Interviewer: One residue stands out on this target: a phenylalanine on a helix, within a binder's reach, with a greasy leucine and a charged lysine for neighbours. The target is the Activator of Hsp90 ATPase homologue 1/2-like C-terminal domain-containing protein from Proteiniclasticum, and the binder is a nanobody. Here are the two chains, each numbered sequentially from its first residue.
Target sequence: MNKDAIKICVKLPAVTKTVYETMLDPTKICFWRVPKDMECTLHEFQPFVGGWIRISLTYLDDTQVGKTGEHTDTYHGRFMELKPYEKIVEELQFESAEESLKNRMTLTFLLEEIKEGTKLTVIHEGLPESISMKDNEQGWLEALEQLRKILLLKEETIL
Starting nanobody sequence: QVQLVETGGGLVQAGGSLRLSCAASGNVSSKMARGWYRQAPGKQRELVAAIAASGVTDYADSVQGRFTISRDNAKNAVYLQMNSLTPEDTAVYFCNAVEPSPRRPGRLIDYWGQGTQVTVSS

A model of the two together, with the target as the first chain:
Amino acid sequence: MNKDAIKICVKLPAVTKTVYETMLDPTKICFWRVPKDMECTLHEFQPFVGGWIRISLTYLDDTQVGKTGEHTDTYHGRFMELKPYEKIVEELQFESAEESLKNRMTLTFLLEEIKEGTKLTVIHEGLPESISMKDNEQGWLEALEQLRKILLLKEETIL
Amino acid sequence: QVQLVETGGGLVQAGGSLRLSCAASGNVSSKMARGWYRQAPGKQRELVAAIAASGVTDYADSVQGRFTISRDNAKNAVYLQMNSLTPEDTAVYFCNAVEPSPRRPGRLIDYWGQGTQVTVSS
């Protein structure tokens, strides 16, 4: 079991308040917090300390109807820390019959104001051994790219 | 359907400049975010620069201060001015447009051009 964290830093084109509020907006979670080849279903997302989180990610399948062996990864957890515009900590666990997938994971988001907007650091700890760290990192890079796009698009939807 | 066509790629010496253009046709909206991405051999496609309809820009660290993205909504065009080029900028450059998907609520849809090669020689 590898306890080393996956750590990703990106720059986002919005101030920390906007990034923080977007990341905690339930209506935006499935726009960004999903890898490229998956579909997101939001079951619970209560953005306050102790609030519940439950999300399903379903692999998109290019096979025909009736042949699909669709695969869904569902996880749940709680918000452990919410420091406005600075930090979000979640404790998460996959829903699985396999004990090797039931590790408690810690997901930390750190937001720092910079000249060009926000520096966002994502730290994902406690990933089960059976899950590739490289694949999980790629999934986060894809999600953060979607977040960047949402932040750019929000300016177009103001009436 | 949105179609994006890049022009302006080519071979240039290190320290030189190029200007890429992206023409858009079809059902392209001035509200879409536009951008440039690049892909070097053996690497994943990465953001170079993006621009919102409002004019807000976003640049990769590696190009900040050297590249400038701009858009001309009247012509449905997006440009990338690339200055102080180095061999590390060698890649296929792709024009991008993005909007919320009309068919899949909660999803974004990306449109891509075919790409244009930029090669920077030492």
How does the nanobody meet that phenylalanine?

Designer: The phenylalanine is the target's Phe31, and the nanobody's Leu108, in CDR3, packs on it and on the target's Lys149 and Leu153. Around that contact, CDR3 is polar: Arg104 pairs with Glu39, Arg107 hydrogen-bonds to the target's backbone, and Asp110 pairs with Lys149. CDR1 and CDR2 cover the end of the same helix, around Leu152 and Glu155. The structures and the binding verdicts discussed here are all computed; none is a laboratory measurement.

Interviewer: Start with V56I/Y59D, two mutations in CDR2. What do the original residues do?

Designer: Val56 packs on the target's Glu155, while Tyr59 only grazes Lys11. Together, the mutations are predicted to diminish binding greatly, so the working design stays as it is. The model finds no placement of this variant reliable enough to read new contacts from. An aspartate near Lys11 looks reasonable on charge alone, so the contacts don't explain the drop, and neither mutation can be blamed separately.

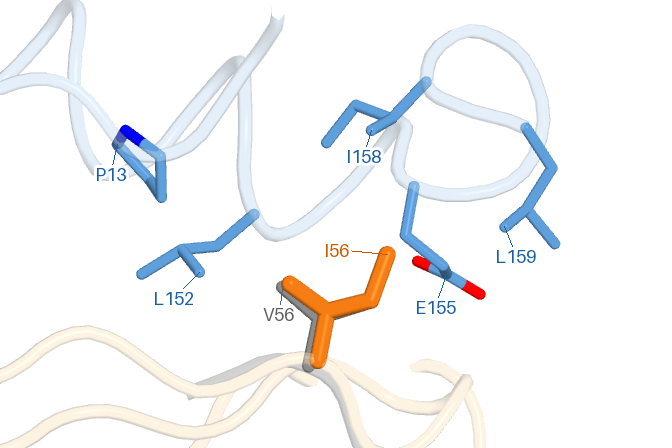
V56I in close-up, with the old side chain in gray, the new one in orange and the target's Pro13, Leu152, Glu155, Ile158 and Leu159 in blue. In every panel, a dashed line is a polar contact in that particular model; only those that persist from model to model count as bonds in the text.

Interviewer: Next is D110W, late in CDR3. Asp110 forms a salt bridge with the target's Lys149. What happens with tryptophan there?

Designer: This variant is predicted to diminish binding greatly, and Asp110 stays. No dependable pose emerges, so the tryptophan's own contacts are unknown. A likely reason is charge: tryptophan has none to offer Lys149.

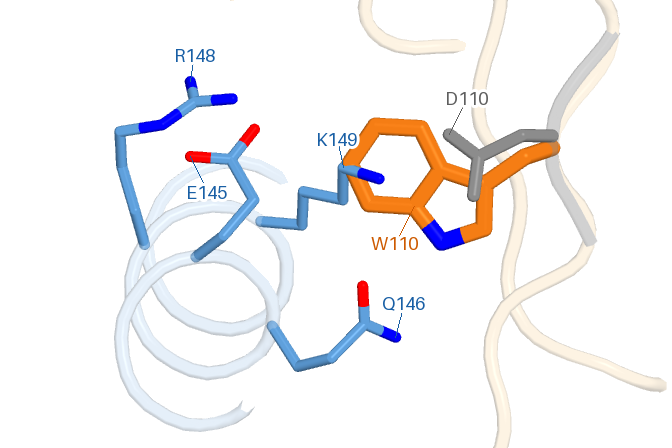
D110W laid onto the earlier design's pose, near the target's Glu145, Gln146, Arg148 and Lys149.

Interviewer: And R107S? That arginine is also in CDR3.

Designer: The side chain of Arg107 hydrogen-bonds to the target's backbone at Lys36 and Met38, along an edge of loop and strand. Replacing it with serine is predicted to cause a large loss of binding, so the arginine is kept. The variant's interface can't be modelled with confidence. Serine is much shorter and probably can't reach the same backbone.

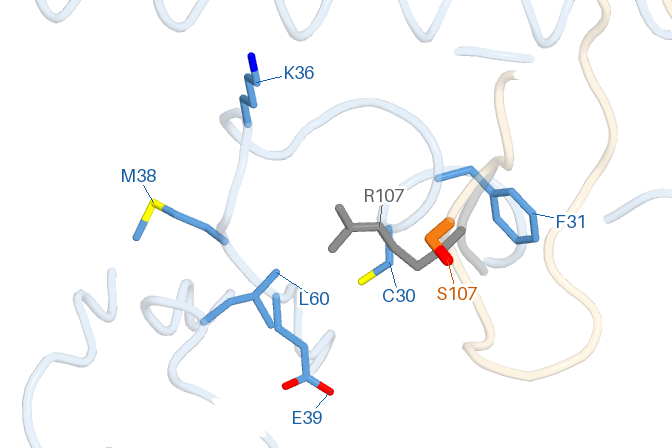
R107S beside the target's Cys30, Phe31, Lys36, Met38, Glu39 and Leu60.

Interviewer: Then K31Y/A50T, one mutation in CDR1 and one in CDR2. Are those residues busy?

Designer: Not very. Lys31 lightly touches the target's Leu153 and Glu156, and Ala50 lightly touches Arg148 and Leu152. Even so, the pair is predicted to diminish binding greatly, and neither mutation is carried forward. The new contacts can't be trusted. Losing a positive charge near Glu156 may contribute, but the two changes can't be told apart here.

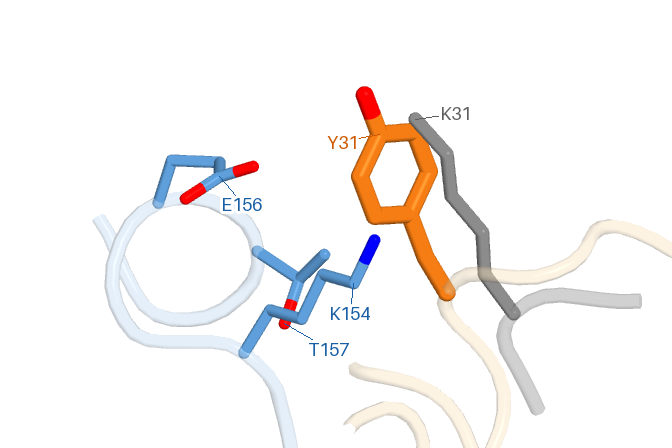
K31Y near the target's Lys154, Glu156 and Thr157.

Interviewer: P100V is a single change in CDR3. What is Pro100 doing?

Designer: It makes only slight contact with the target's Leu153. Valine is predicted to leave binding about where it was, so the working design keeps its proline. Val100 packs on Phe31 instead. One small nonpolar side chain replaces another, which is perhaps too little change to matter.

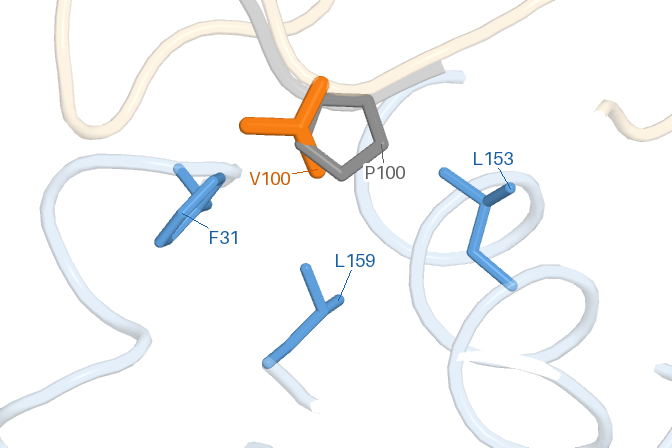
P100V with the target's Phe31, Leu153 and Leu159.

Interviewer: Now the residue on the phenylalanine itself. L108V trims the leucine that packs on Phe31, Lys149 and Leu153.

Designer: That trim is predicted to diminish binding greatly, so Leu108 remains. The model commits to no clear interface for the variant. Valine is still nonpolar but smaller, so it probably covers less of this surface.

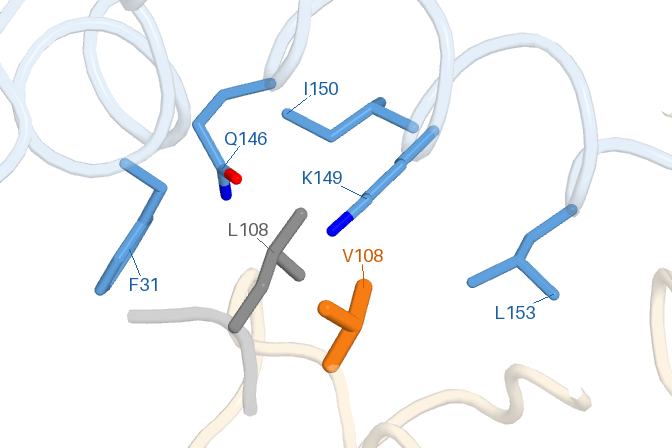
L108V against the target's Phe31, Gln146, Lys149, Ile150 and Leu153.

Interviewer: G106R puts a long, charged side chain where there was none. What does Gly106 touch?

Designer: This CDR3 glycine just brushes the target's Cys30 and Phe31. With arginine, predicted binding is essentially unchanged, and the glycine stays. Arg106 does pack on Cys30 and Phe31, and its backbone hydrogen-bonds with the backbone of Phe31. Why these additions bring no gain isn't clear from the contacts.

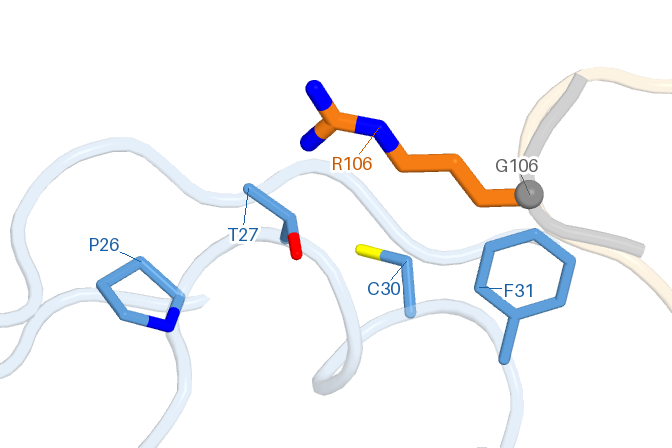
G106R with the target's Pro26, Thr27, Cys30 and Phe31.

Interviewer: G106F tries an aromatic at the same spot, again starting from glycine.

Designer: It too is predicted to make no real difference to binding, so Gly106 is still in place. Phe106 packs on Cys30 and Phe31, and Leu108 now also packs on the target's Ile150. Once more, the contact list grows without a predicted benefit, and nothing in it says why.

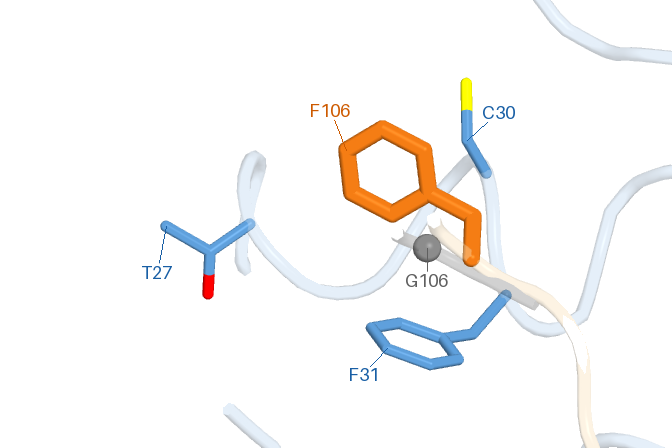
G106F with the target's Thr27, Cys30 and Phe31.

Interviewer: L108A returns to the leucine over Phe31, Lys149 and Leu153, and cuts it back to a single methyl group.

Designer: Alanine here is predicted to diminish binding greatly, and Leu108 is retained. There is no reliable pose to inspect. As with valine, the probable cause is size: too little nonpolar side chain is left to cover the site.

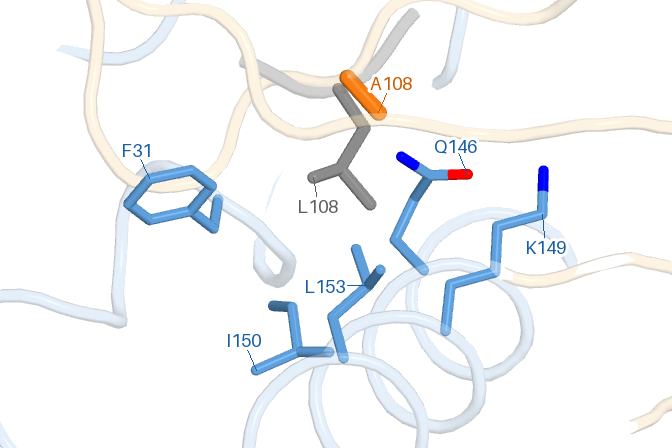
L108A laid onto the earlier design's pose, with the target's Phe31, Gln146, Lys149, Ile150 and Leu153.

Interviewer: P100Y goes back to the proline that grazes Leu153, this time with a large aromatic.

Designer: This variant is predicted to boost binding greatly, and it becomes the working design. Tyr100 packs on both Phe31 and Leu153. A broad aromatic side chain likely covers more of this nonpolar patch than proline or valine can.

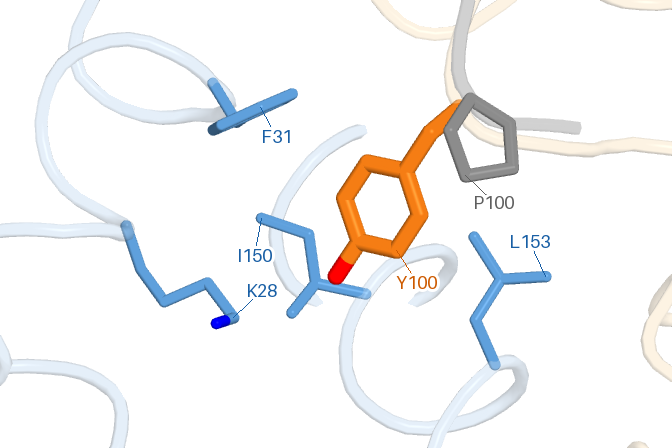
P100Y with the target's Lys28, Phe31, Ile150 and Leu153.

Interviewer: With Tyr100 in place, G106Y replaces the glycine that brushes Cys30 and Phe31. What does the prediction say?

Designer: Binding is predicted to get a clear boost, so Tyr106 joins the working design. It packs on Cys30 and Phe31. Added aromatic surface may help, but arginine and phenylalanine packed on the same two residues without a gain when position 100 was still proline. The contacts alone don't settle the difference.

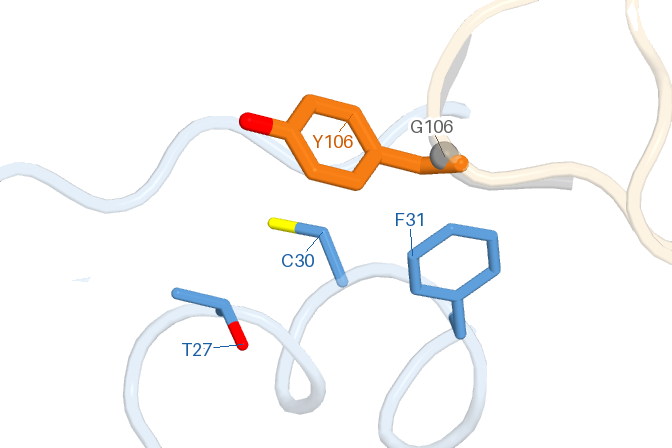
G106Y with the target's Thr27, Cys30 and Phe31.

Interviewer: A33L moves to CDR1, where Ala33 packs on the target's Leu152. Leucine on leucine sounds plausible.

Designer: It does, yet the mutation is predicted to diminish binding greatly, and Ala33 stays. Leu33 holds no steady contact with the target, and the hydrogen bond from Tyr59's backbone to Lys11 disappears. The larger side chain is probably too bulky for this spot.

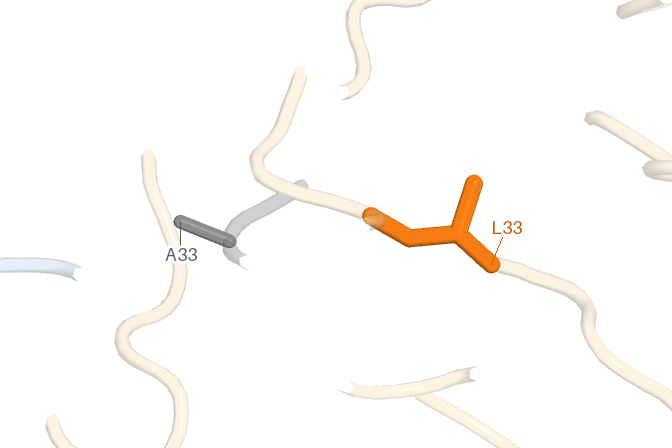
A33L, with the old binder laid onto the new pose and no target residue close enough to be drawn.

Interviewer: R107K/L108F changes two neighbours in CDR3 at once. What do they hold in the working design?

Designer: Arg107's side chain hydrogen-bonds to the backbone of Met38, and Leu108 packs on Phe31 and Lys149. The double variant is predicted to boost binding clearly, and both mutations are carried forward. Lys107 keeps the bond to Met38's backbone. Phe108 packs on Phe31, Gln146, Lys149, Ile150 and Leu153, while in CDR2 Ala50 now packs on Leu152 and Ser54 on Glu155. Phenylalanine's larger nonpolar surface is a plausible source of the gain, but the mutations arrive together, so the credit can't be assigned.

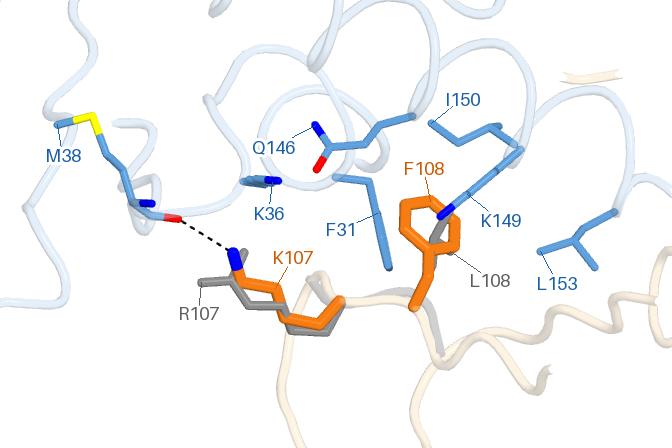
L108F and R107K with the target's Phe31, Lys36, Met38, Gln146, Lys149, Ile150 and Leu153.

Interviewer: A50V enlarges the CDR2 alanine that now packs on Leu152. Does the extra bulk matter?

Designer: Apparently not: predicted binding holds steady, and the working design keeps Ala50. Val50 packs on the same Leu152. Both side chains are small and nonpolar, which may be why the swap is neutral.

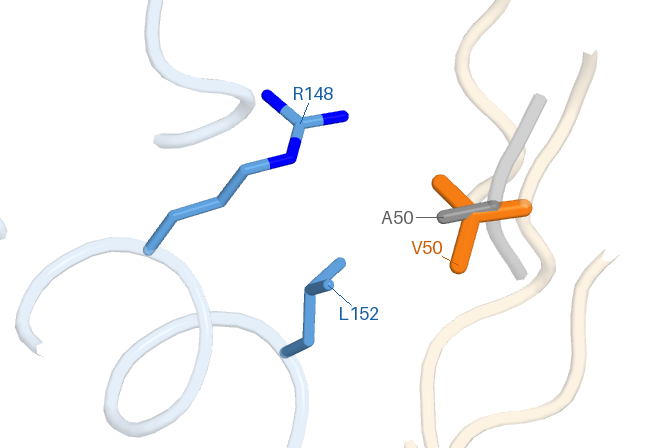
A50V with the target's Arg148 and Leu152.

Interviewer: Y100E exchanges the tyrosine on Phe31 and Leu153 for a negative charge, with lysines nearby on the target.

Designer: The exchange is predicted to diminish binding greatly, so Tyr100 stays. Glu100 does form a salt bridge with the target's Lys154, but the packing on Phe31 and Leu153 is gone. One charge pair probably doesn't make up for the lost aromatic cover.

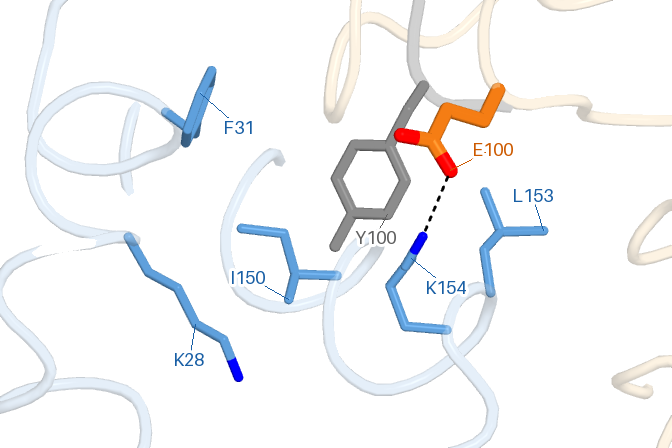
Y100E with the target's Lys28, Phe31, Ile150, Leu153 and Lys154.

Interviewer: Y106L asks whether the side chain on Cys30 and Phe31 has to be aromatic. Does it?

Designer: Seemingly not. Leucine is predicted to keep binding at about the same level, and Tyr106 is retained. Leu106 packs on the same pair. Nearby, Pro105 now packs on the target's Glu39 and Leu60, and Lys107's side chain hydrogen-bonds to the backbone of Pro35. A large nonpolar side chain may be enough here, though the contacts don't show why the extra ones add nothing.

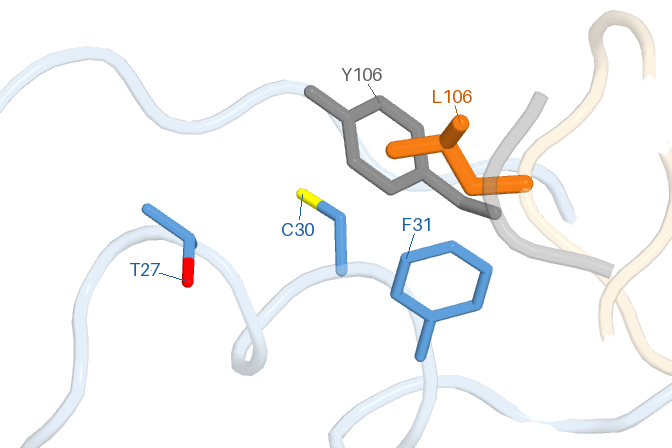
Y106L with the target's Thr27, Cys30 and Phe31.

Interviewer: D58L removes a charge from CDR2. Asp58 packs on the target's Pro13 and forms a salt bridge with Arg148.

Designer: Predicted binding barely moves, and Asp58 stays in the working design. Leu58 packs on Lys11, Pro13 and Arg148. The added nonpolar contact probably offsets the lost charge pair.

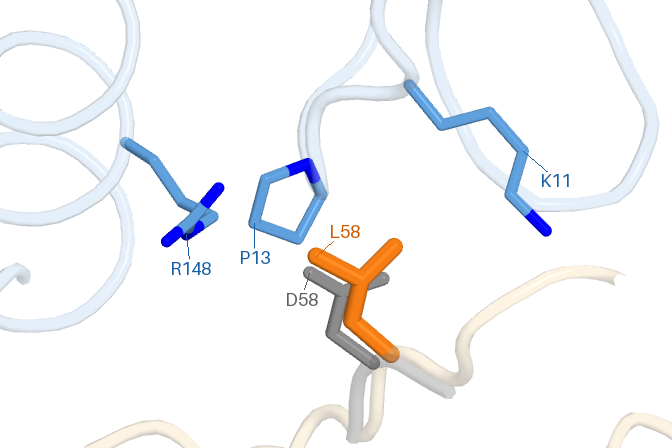
D58L with the target's Lys11, Pro13 and Arg148.

Interviewer: Y106F removes only the hydroxyl from the tyrosine that packs on Cys30 and Phe31.

Designer: No meaningful change in binding is predicted, so the tyrosine is kept. Phe106 packs on the same two residues, which suggests that the hydroxyl contributes little.

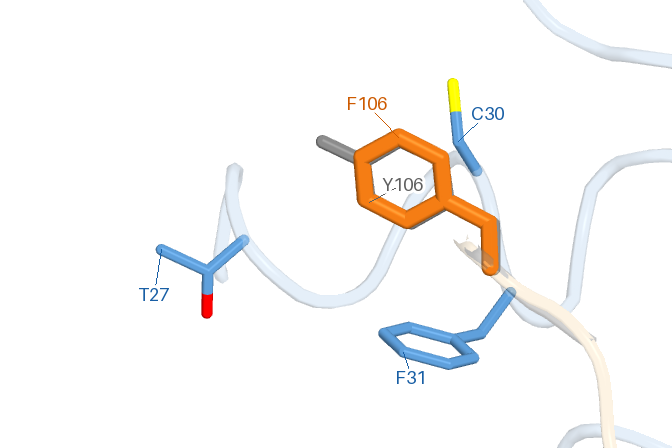
Y106F with the target's Thr27, Cys30 and Phe31.

Interviewer: Which sequence comes out best overall, and how does it differ from the start?

Designer: The best is the working design as it now stands, with P100Y, G106Y, R107K and L108F, all in CDR3. It is predicted to bind far better than the starting nanobody, through a confidently modelled interface.
Final nanobody sequence: QVQLVETGGGLVQAGGSLRLSCAASGNVSSKMARGWYRQAPGKQRELVAAIAASGVTDYADSVQGRFTISRDNAKNAVYLQMNSLTPEDTAVYFCNAVEYSPRRPYKFIDYWGQGTQVTVSS

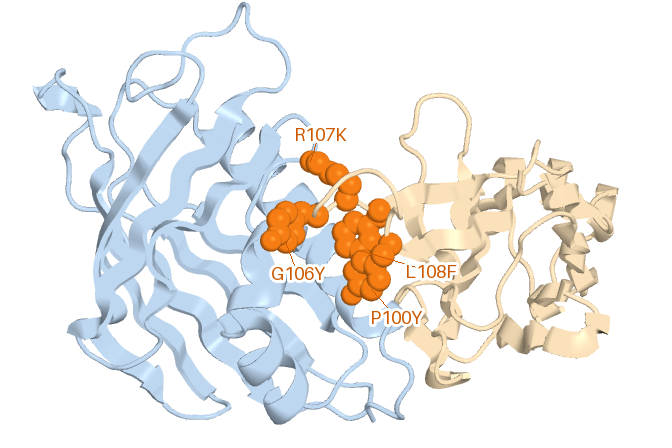
The whole final complex, with the target in pale blue, the nanobody in pale orange and the side chains that differ from the start as orange spheres.

Interviewer: So what does this target want from a binder?

Designer: Above all, the predictions favor broad nonpolar cover over Phe31 and its neighbours on the C-terminal helix. At position 100 they favor tyrosine: proline and valine do less, and glutamate fails despite its salt bridge. Position 108 needs a large nonpolar side chain. Valine and alanine are too small, leucine serves, and phenylalanine looks better still, though it was only tried alongside R107K.

Position 106 is more forgiving. Tyrosine, phenylalanine and leucine are predicted to be equivalent in the later design, but arginine and phenylalanine added nothing to the starting one, so any benefit may depend on the surroundings.

The polar edge matters too. Position 107 favors a long, positively charged side chain that can reach the target's backbone near Met38; arginine and lysine both do, and serine is a poor choice. Position 110 favors an aspartate facing Lys149, not a bulky, uncharged tryptophan.

Against Leu152, position 33 should stay small, since leucine is predicted to be costly there. Position 50 accepts alanine or valine, and position 58 accepts aspartate or leucine. The losses with K31Y/A50T and V56I/Y59D are warnings about those combinations, not verdicts on any single residue.